Scientist: The target is 5-carboxymethyl-2-hydroxymuconate Delta-isomerase from Vogesella: MPHLYLEYSDNLAGFDAATALQQANLALEASGQFSEIDIKSRASMVSCYQVGTARDPQRAFIHARLAILEGRSEAVQQTLAQLVLDALLVHCPADPAQDVQVSCEIQQIARASYAKQHRHGQP

The starting antibody Fv, with VH and VL each numbered sequentially, is: VH: QVQLVQSGAEVKKPGASVKVSCKASGYTFTSHHINWMRQAPGQGLEWMGWIITSNDFKKYADKFQGRVTFTLDTSISTAYMELSRLRSDDTAVYYCARVSRLSWALDYWGQGTLVTVSS VL: DVVMTQSPLSLPVTLGQPASISCRSSQSLGKKKLYIILHWYLQKPGQSPQLLIYKESNRASGVPDRFSGSGSGTDFTLKISRVEAEDVGVYYCMQALGLLLTFGQGTKLEIK

Predicted structure:
């Protein structure tokens, strides 16, 4: 049920989104809020973007949206955002010429409008 | 000059509790998380867990879950670790350290607090 | 839990000679150097640990260039090109996969 959506600008040379998603999923598991198998994440490299009003090719971003069912406190939501942010920060490329903004926000899913079924795989 | 200063050595009996303090200075306390480690005499380092200083969320290593409690007093830039139901094998030097958020390395350590558990 | 295994556990070295310490993890810590969250610490006698190498190969501030780190996947190495008396102490590797920390057992470096 938690869905993580990672979007990042295409000017982050060396950024390994697959590794960043794995680390974010591990950090979310460490929060104790989710069953491990329910954590689903994906990433999109964005080729048409602008950071601010200047056309500065060294400005970059990595932004995560974490969709979770409603009902968790604001303190828990802040913790989840912080853990995702910390996992992303350690994997952010360290090119000193770039200004990189890294962020995570929580999006709540209403229980009344959510449906899920798990089709278990066979060995 | 980032500095972490811990409370002084303690001697405890089995079954008691101990609370170690870690006072931070030289940086914004809530900008970095605090980790706790221990080191038994002649032994290696053991991670006990961390606390997010900005919102009080705690993660304990499995071994210590149920016996350790981390707390904060952000008004005095201080973290605390309390270990309960002490046993003789809890005799160790206890360390706090902050983590660099860009690397998750423990970049500054306290001086350590010796806790001796003896009958 | 990720298990970190160091070898050797005791390392007697002659002054001026090279030294090498191995650290192996039970799970891959990644192949791309920018993403390897593997750190090395030195604890000198009677002192707190201090950060030596972070993210596999980066020297912390003030660390001499005779110290170097390398490795990927599950196998990591700390090298000292010429051991000096001030290098005596216990060396620890540490991983932080998923922001959960594990130390190796430590390697005690001594001068012969």
């Amino acid at each position: 049920m938690p869905h993580l959506y990672l979007e990042y600008s295409d000017n982050l040379a060396g950024f390994d989104a697959a590794t960043a998603l794995q680390q974010a999923n591990l950090a979310l598991e460490a929060s104790g809020q989710f069953s491990e198998i329910d954590i689903k994440s994906r990433a999109s490299m964005v080729s048409c973007y602008q950071v601010g009003t200047a056309r500065d090719p060294q400005r970059a971003f990595i932004h995560a949206r974490l969709a979770i069912l409603e009902g968790r406190s604001e303190a828990v939501q802040q913790t989840l955002a912080q853990l995702v942010l910390d996992a992303l920060l350690v994997h952010c490329p360290a090119d000193p010429a770039q200004d990189v903004q890294v962020s995570c926000e929580i999006q709540q899913i209403a229980r009344a409008s959510y449906a899920k079924q798990h089709r278990h795989g066979q060995p | 000059q980032v500095q972490l200063v811990q409370s002084g050595a303690e001697v405890k009996k089995p079954g008691a509790s101990v609370k170690v303090s870690c006072k931070a200075s030289g940086y914004t306390f809530t900008s970095h998380h605090i980790n706790w480690m221990r080191q038994a005499p002649g032994q290696g380092l053991e991670w006990m867990g961390w606390i997010i200083t900005s919102n009080d969320f705690k993660k304990y290593a499995d071994k210590f879950q149920g016996r350790v409690t981390f707390t904060l007093d952000t008004s005095i830039s201080t973290a605390y670790m309390e270990l309960s139901r002490l046993r003789s094998d809890d005799t160790a030097v206890y360390y706090c350290a902050r983590v660099s958020r860009l690397s998750w390395a423990l970049d500054y350590w306290g001086q350590g607090t010796l806790v001796t558990v003896s009958s | 839990d990720v298990v970190m295994t160091q070898s050797p556990l005791s390392l007697p070295v002659t002054l001026g000679q090279p030294a090498s310490i191995s650290c192996r993890s039970s799970q891959s810590l990644g192949k791309k150097k920018l993403y390897i969250i593997l750190h090395w610490y030195l604890q000198k006698p009677g002192q707190s640990p201090q950060l030596l190498i972070y993210k596999e190969s980066n020297r912390a501030s003030g660390v001499p260039d005779r110290f170097s780190g390398s490795g990927s996947g599950t196998d990591f190495t700390l090298k000292i090109s010429r051991v000096e008396a001030e290098d005596v102490g216990v060396y620890y590797c540490m991983q932080a996969l998923g922001l959960l920390l594990t130390f190796g057992q430590g390697t005690k470096l001594e001068i012969k």

Colleague: Every structure and binding outcome here comes from computation, not experiment.

Scientist: What does F to L at position 57 of VH do?

Colleague: This CDR-H2 phenylalanine rests against target S31 and T79. The mutation is predicted to weaken binding greatly, and no reliable pose emerges. Leucine probably cannot replace the broad aromatic face, so the starting design remains the current lead.

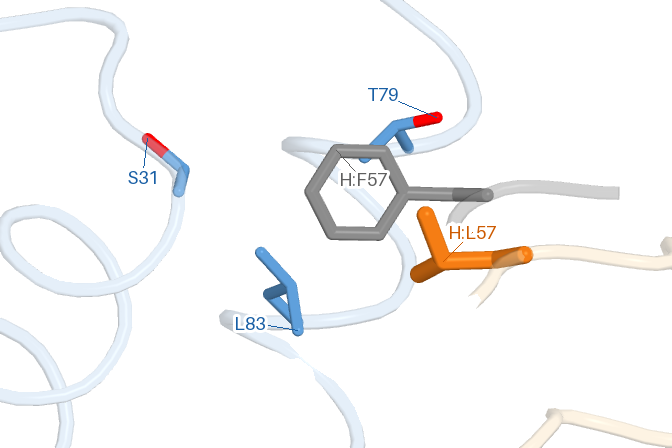
F to L at VH position 57, with the old side chain gray, the new one orange, and target S31, T79 and L83 blue. Throughout, dashed lines are the polar contacts of just the one model drawn; the text counts only contacts that most of the models share.

Scientist: And I to M at position 52 of VH?

Colleague: The isoleucine, also in CDR-H2, touches target Q82. This design is predicted to bind better and becomes the current lead. Methionine reaches both Q82 and L83, suggesting that a longer, flexible nonpolar chain fits this helix. Among other shifts, VH F57 gains target L83 and VH W104 gains V90, while VH H33 loses Q82 and VL L100 loses A30.

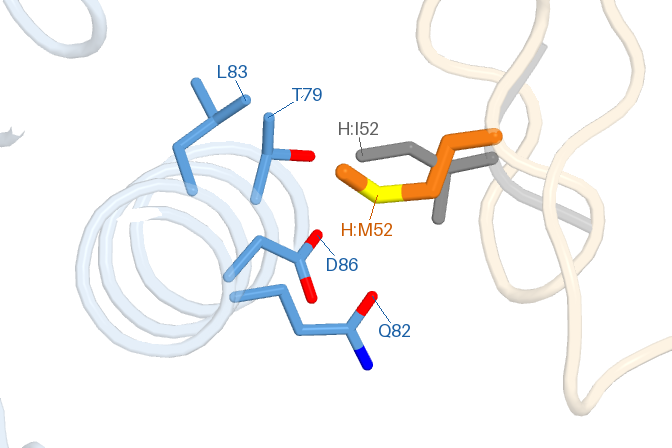
I to M at VH position 52, beside target T79, Q82, L83 and D86.

Scientist: What about A to S at position 96 of VL?

Colleague: This CDR-L3 alanine makes a backbone hydrogen bond to target Q23. Predicted binding is about the same, so alanine stays. Serine only grazes Q23, and VL I37 loses target H91, but VL L97 gains target L26, perhaps compensating.

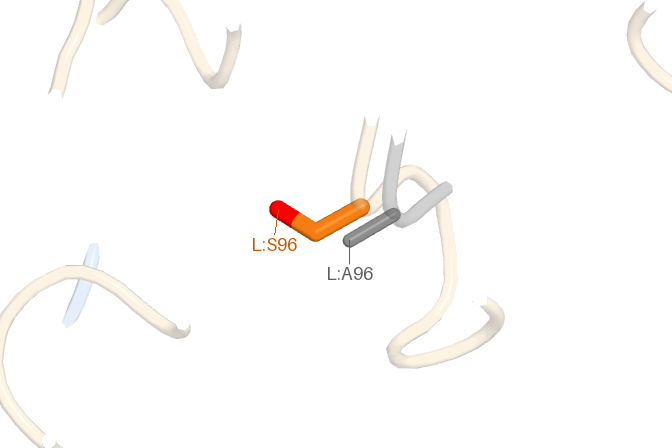
A to S at VL position 96, with no target residue close enough to draw.

Scientist: How does R to N at position 101 of VH fare?

Colleague: The CDR-H3 arginine forms a salt bridge with target D86. Expected affinity hardly changes, and arginine is retained. Asparagine loses the bridge and merely brushes target L89 and V90, so that charge pair may contribute little overall.

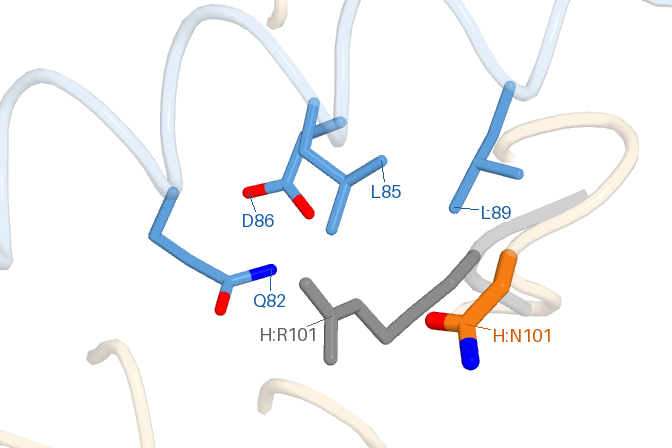
R to N at VH position 101, near target Q82, L85, D86 and L89.

Scientist: And S to L at position 54 of VH?

Colleague: This CDR-H2 serine scarcely reaches target Q82. The design is predicted to bind similarly and is not carried forward. Leucine leans on target Q78, perhaps too peripherally to matter.

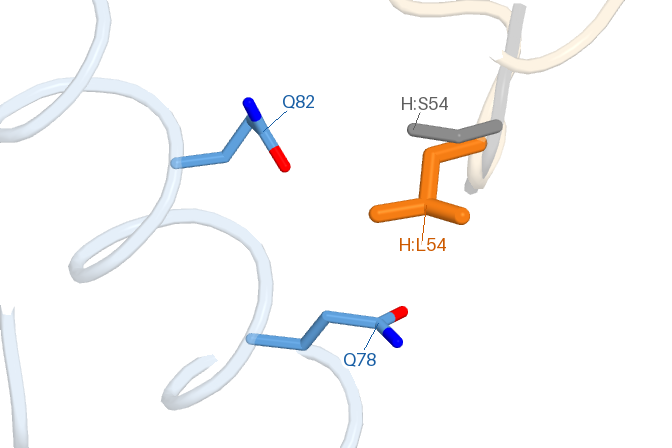
S to L at VH position 54, beside target Q78 and Q82.

Scientist: What happens with M to Q at position 52 of VH?

Colleague: Methionine contacts target Q82 and L83. The mutation is expected to reduce affinity, so methionine stays. Glutamine keeps Q82 but loses L83. It has similar length, so its polar amide is probably a poorer partner for that leucine.

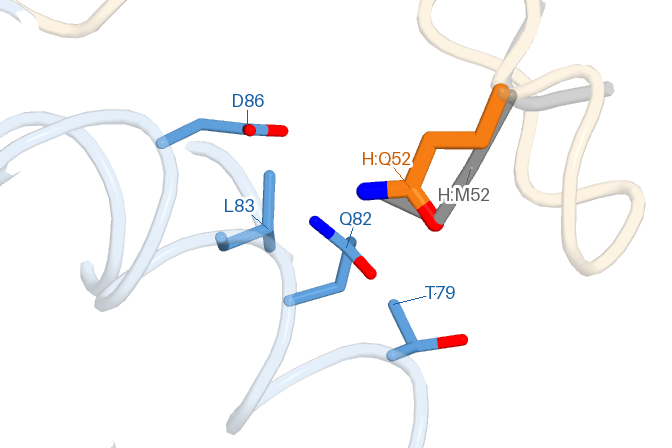
M to Q at VH position 52, with target T79, Q82, L83 and D86.

Scientist: What about L to Y at position 34 of VL?

Colleague: This CDR-L1 leucine has no consistent target contact in the current lead. Predicted binding is essentially unchanged, and leucine stays. Tyrosine finds no lasting partner either, which probably explains the indifference.

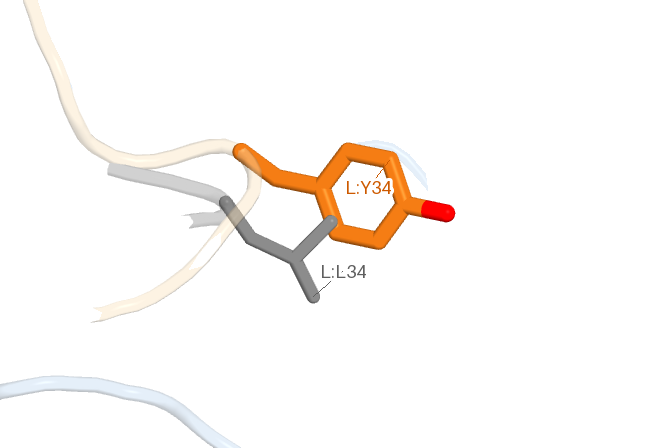
L to Y at VL position 34, with no target residue near enough to show.

Scientist: And K to R at position 32 of VL?

Colleague: The CDR-L1 lysine lies against D16 in a target loop. Expected affinity holds level, so lysine remains. Arginine makes the same contact with the same charge, apparently adding nothing.

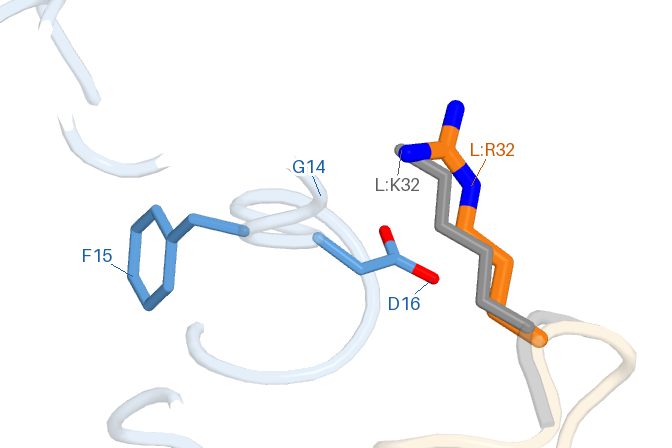
K to R at VL position 32, near target G14, F15 and D16.

Scientist: What does N to D at position 55 of VH do?

Colleague: This CDR-H2 asparagine hydrogen-bonds to target T79. The design is predicted to bind worse and is set aside. Aspartate loses the bond and only skims target Q78 and T79. The site may need a side-chain hydrogen-bond donor, or may disfavor negative charge.

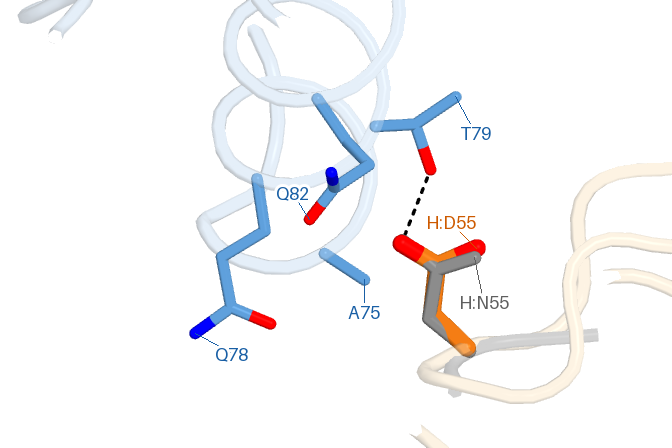
N to D at VH position 55, beside target A75, Q78, T79 and Q82.

Scientist: How about L to F at position 102 of VH?

Colleague: This CDR-H3 leucine meets target L89. Predicted affinity is comparable, and leucine is kept. Phenylalanine meets the same residue, suggesting that either hydrophobic shape serves.

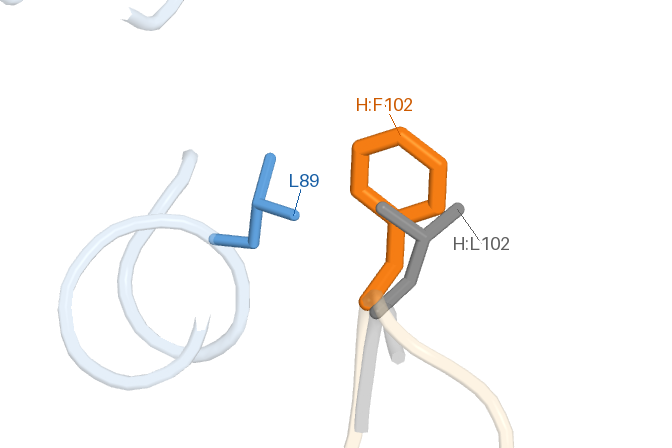
L to F at VH position 102, next to target L89.

Scientist: And L to N at position 99 of VL?

Colleague: The CDR-L3 leucine sits against target A27, on a helix. The mutation is expected to reduce affinity sharply and is dropped. No dependable pose remains to inspect, but a polar amide probably suits this nonpolar spot poorly.

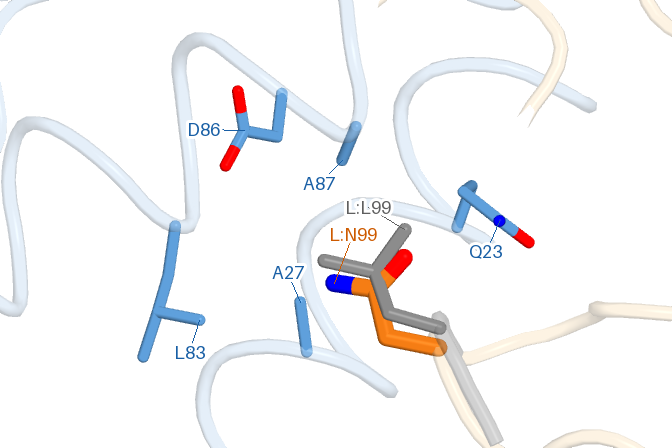
L to N at VL position 99, overlaid on the earlier design's pose, with target Q23, A27, L83, D86 and A87.

Scientist: What about F to Q at position 57 of VH?

Colleague: The ring now touches target S31, T79 and L83. This design is predicted to bind far worse, so phenylalanine stays. The variant's placement is uncertain, as with leucine. Since neither a polar nor an aliphatic replacement serves, the ring's size and flatness likely matter.

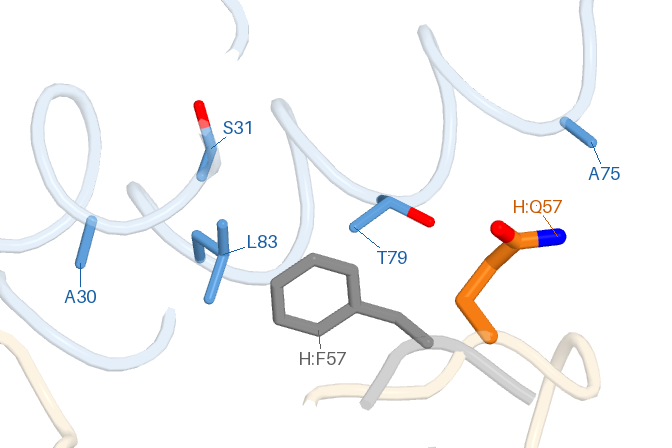
F to Q at VH position 57, among target A30, S31, A75, T79 and L83.

Scientist: How does A to E at position 96 of VL fare?

Colleague: Alanine has its backbone hydrogen bond to target Q23. The mutation is predicted to weaken binding severely and is discarded. Glutamate makes only glancing contact with target Q23 and V90, while VH R101 loses its bridge to D86 and VL I37 loses H91. Each of those losses is tolerated in other designs, so the likelier cause is added bulk and charge where small alanine or serine fits.

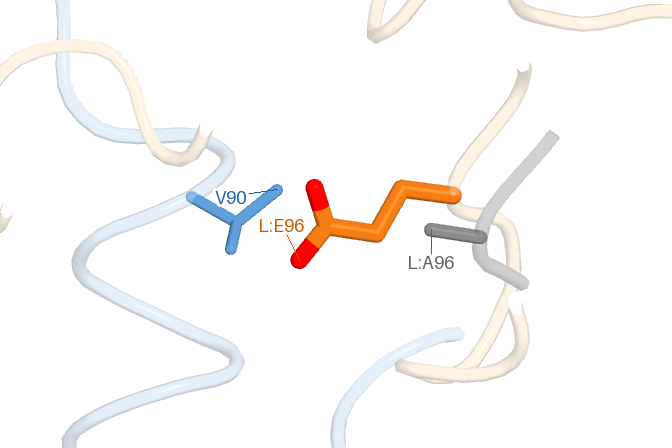
A to E at VL position 96, near target V90.

Scientist: And N to T at position 55 of VH?

Colleague: Asparagine supplies the hydrogen bond to target T79. The mutation is expected to enhance affinity and joins VH M52 in the current lead. Threonine preserves the bond and adds packing against target Q78. Unlike aspartate, it can donate a hydrogen bond, and its methyl group plausibly improves the fit.

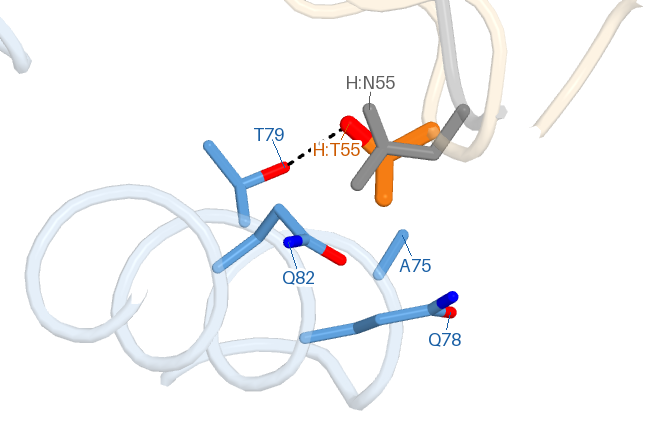
N to T at VH position 55, beside target A75, Q78, T79 and Q82.

Scientist: What does H to Y at position 33 of VH do?

Colleague: This CDR-H1 histidine hydrogen-bonds to target D86. The mutation is predicted to strengthen binding and is kept. Tyrosine both bonds to D86 and presses against it, and VL L100 regains target A30. The larger ring probably fills space while preserving the polar link.

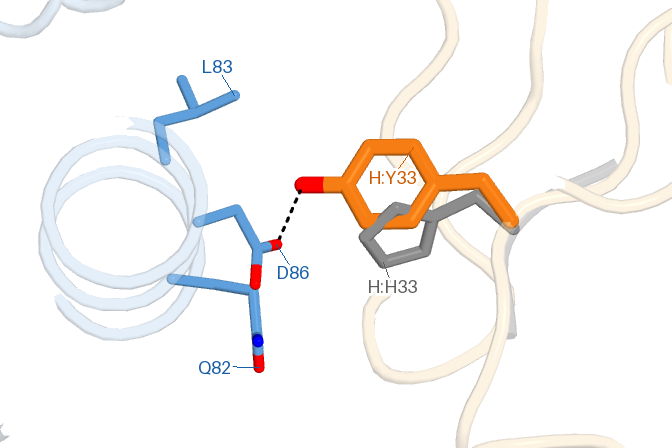
H to Y at VH position 33, with target Q82, L83 and D86.

Scientist: Which design is best overall?

Colleague: The one carrying VH Y33, M52 and T55. It has a confidently modelled interface and is predicted to bind far better than the start: VH: QVQLVQSGAEVKKPGASVKVSCKASGYTFTSHYINWMRQAPGQGLEWMGWIMTSTDFKKYADKFQGRVTFTLDTSISTAYMELSRLRSDDTAVYYCARVSRLSWALDYWGQGTLVTVSS VL: DVVMTQSPLSLPVTLGQPASISCRSSQSLGKKKLYIILHWYLQKPGQSPQLLIYKESNRASGVPDRFSGSGSGTDFTLKISRVEAEDVGVYYCMQALGLLLTFGQGTKLEIK

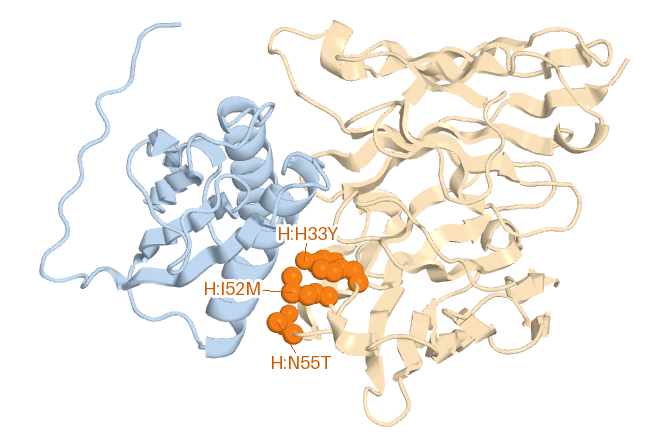
The final complex, with the target pale blue, the binder pale orange and side chains that differ from the start as orange spheres.

Scientist: So what does this target want from a binder?

Colleague: The predictions favor close packing along its helices with hydrogen bonds preserved. In VH, that means an aromatic ring at 57 against target S31 and T79, a flexible nonpolar chain at 52 reaching L83, threonine at 55 for Q78 and T79, and tyrosine at 33 for D86. In VL, they favor a small residue at 96 and hydrophobic leucine at 99, which ends up against target A27, L83 and D86. VH W50 and W104 also line the interface, though no mutation tests them.

The changes to avoid are removing the ring at VH 57, putting polar amides at VH 52 or VL 99, and putting acids at VH 55 or VL 96. Extra bulk at VH 54, VH 102 or VL 34 brings no predicted gain.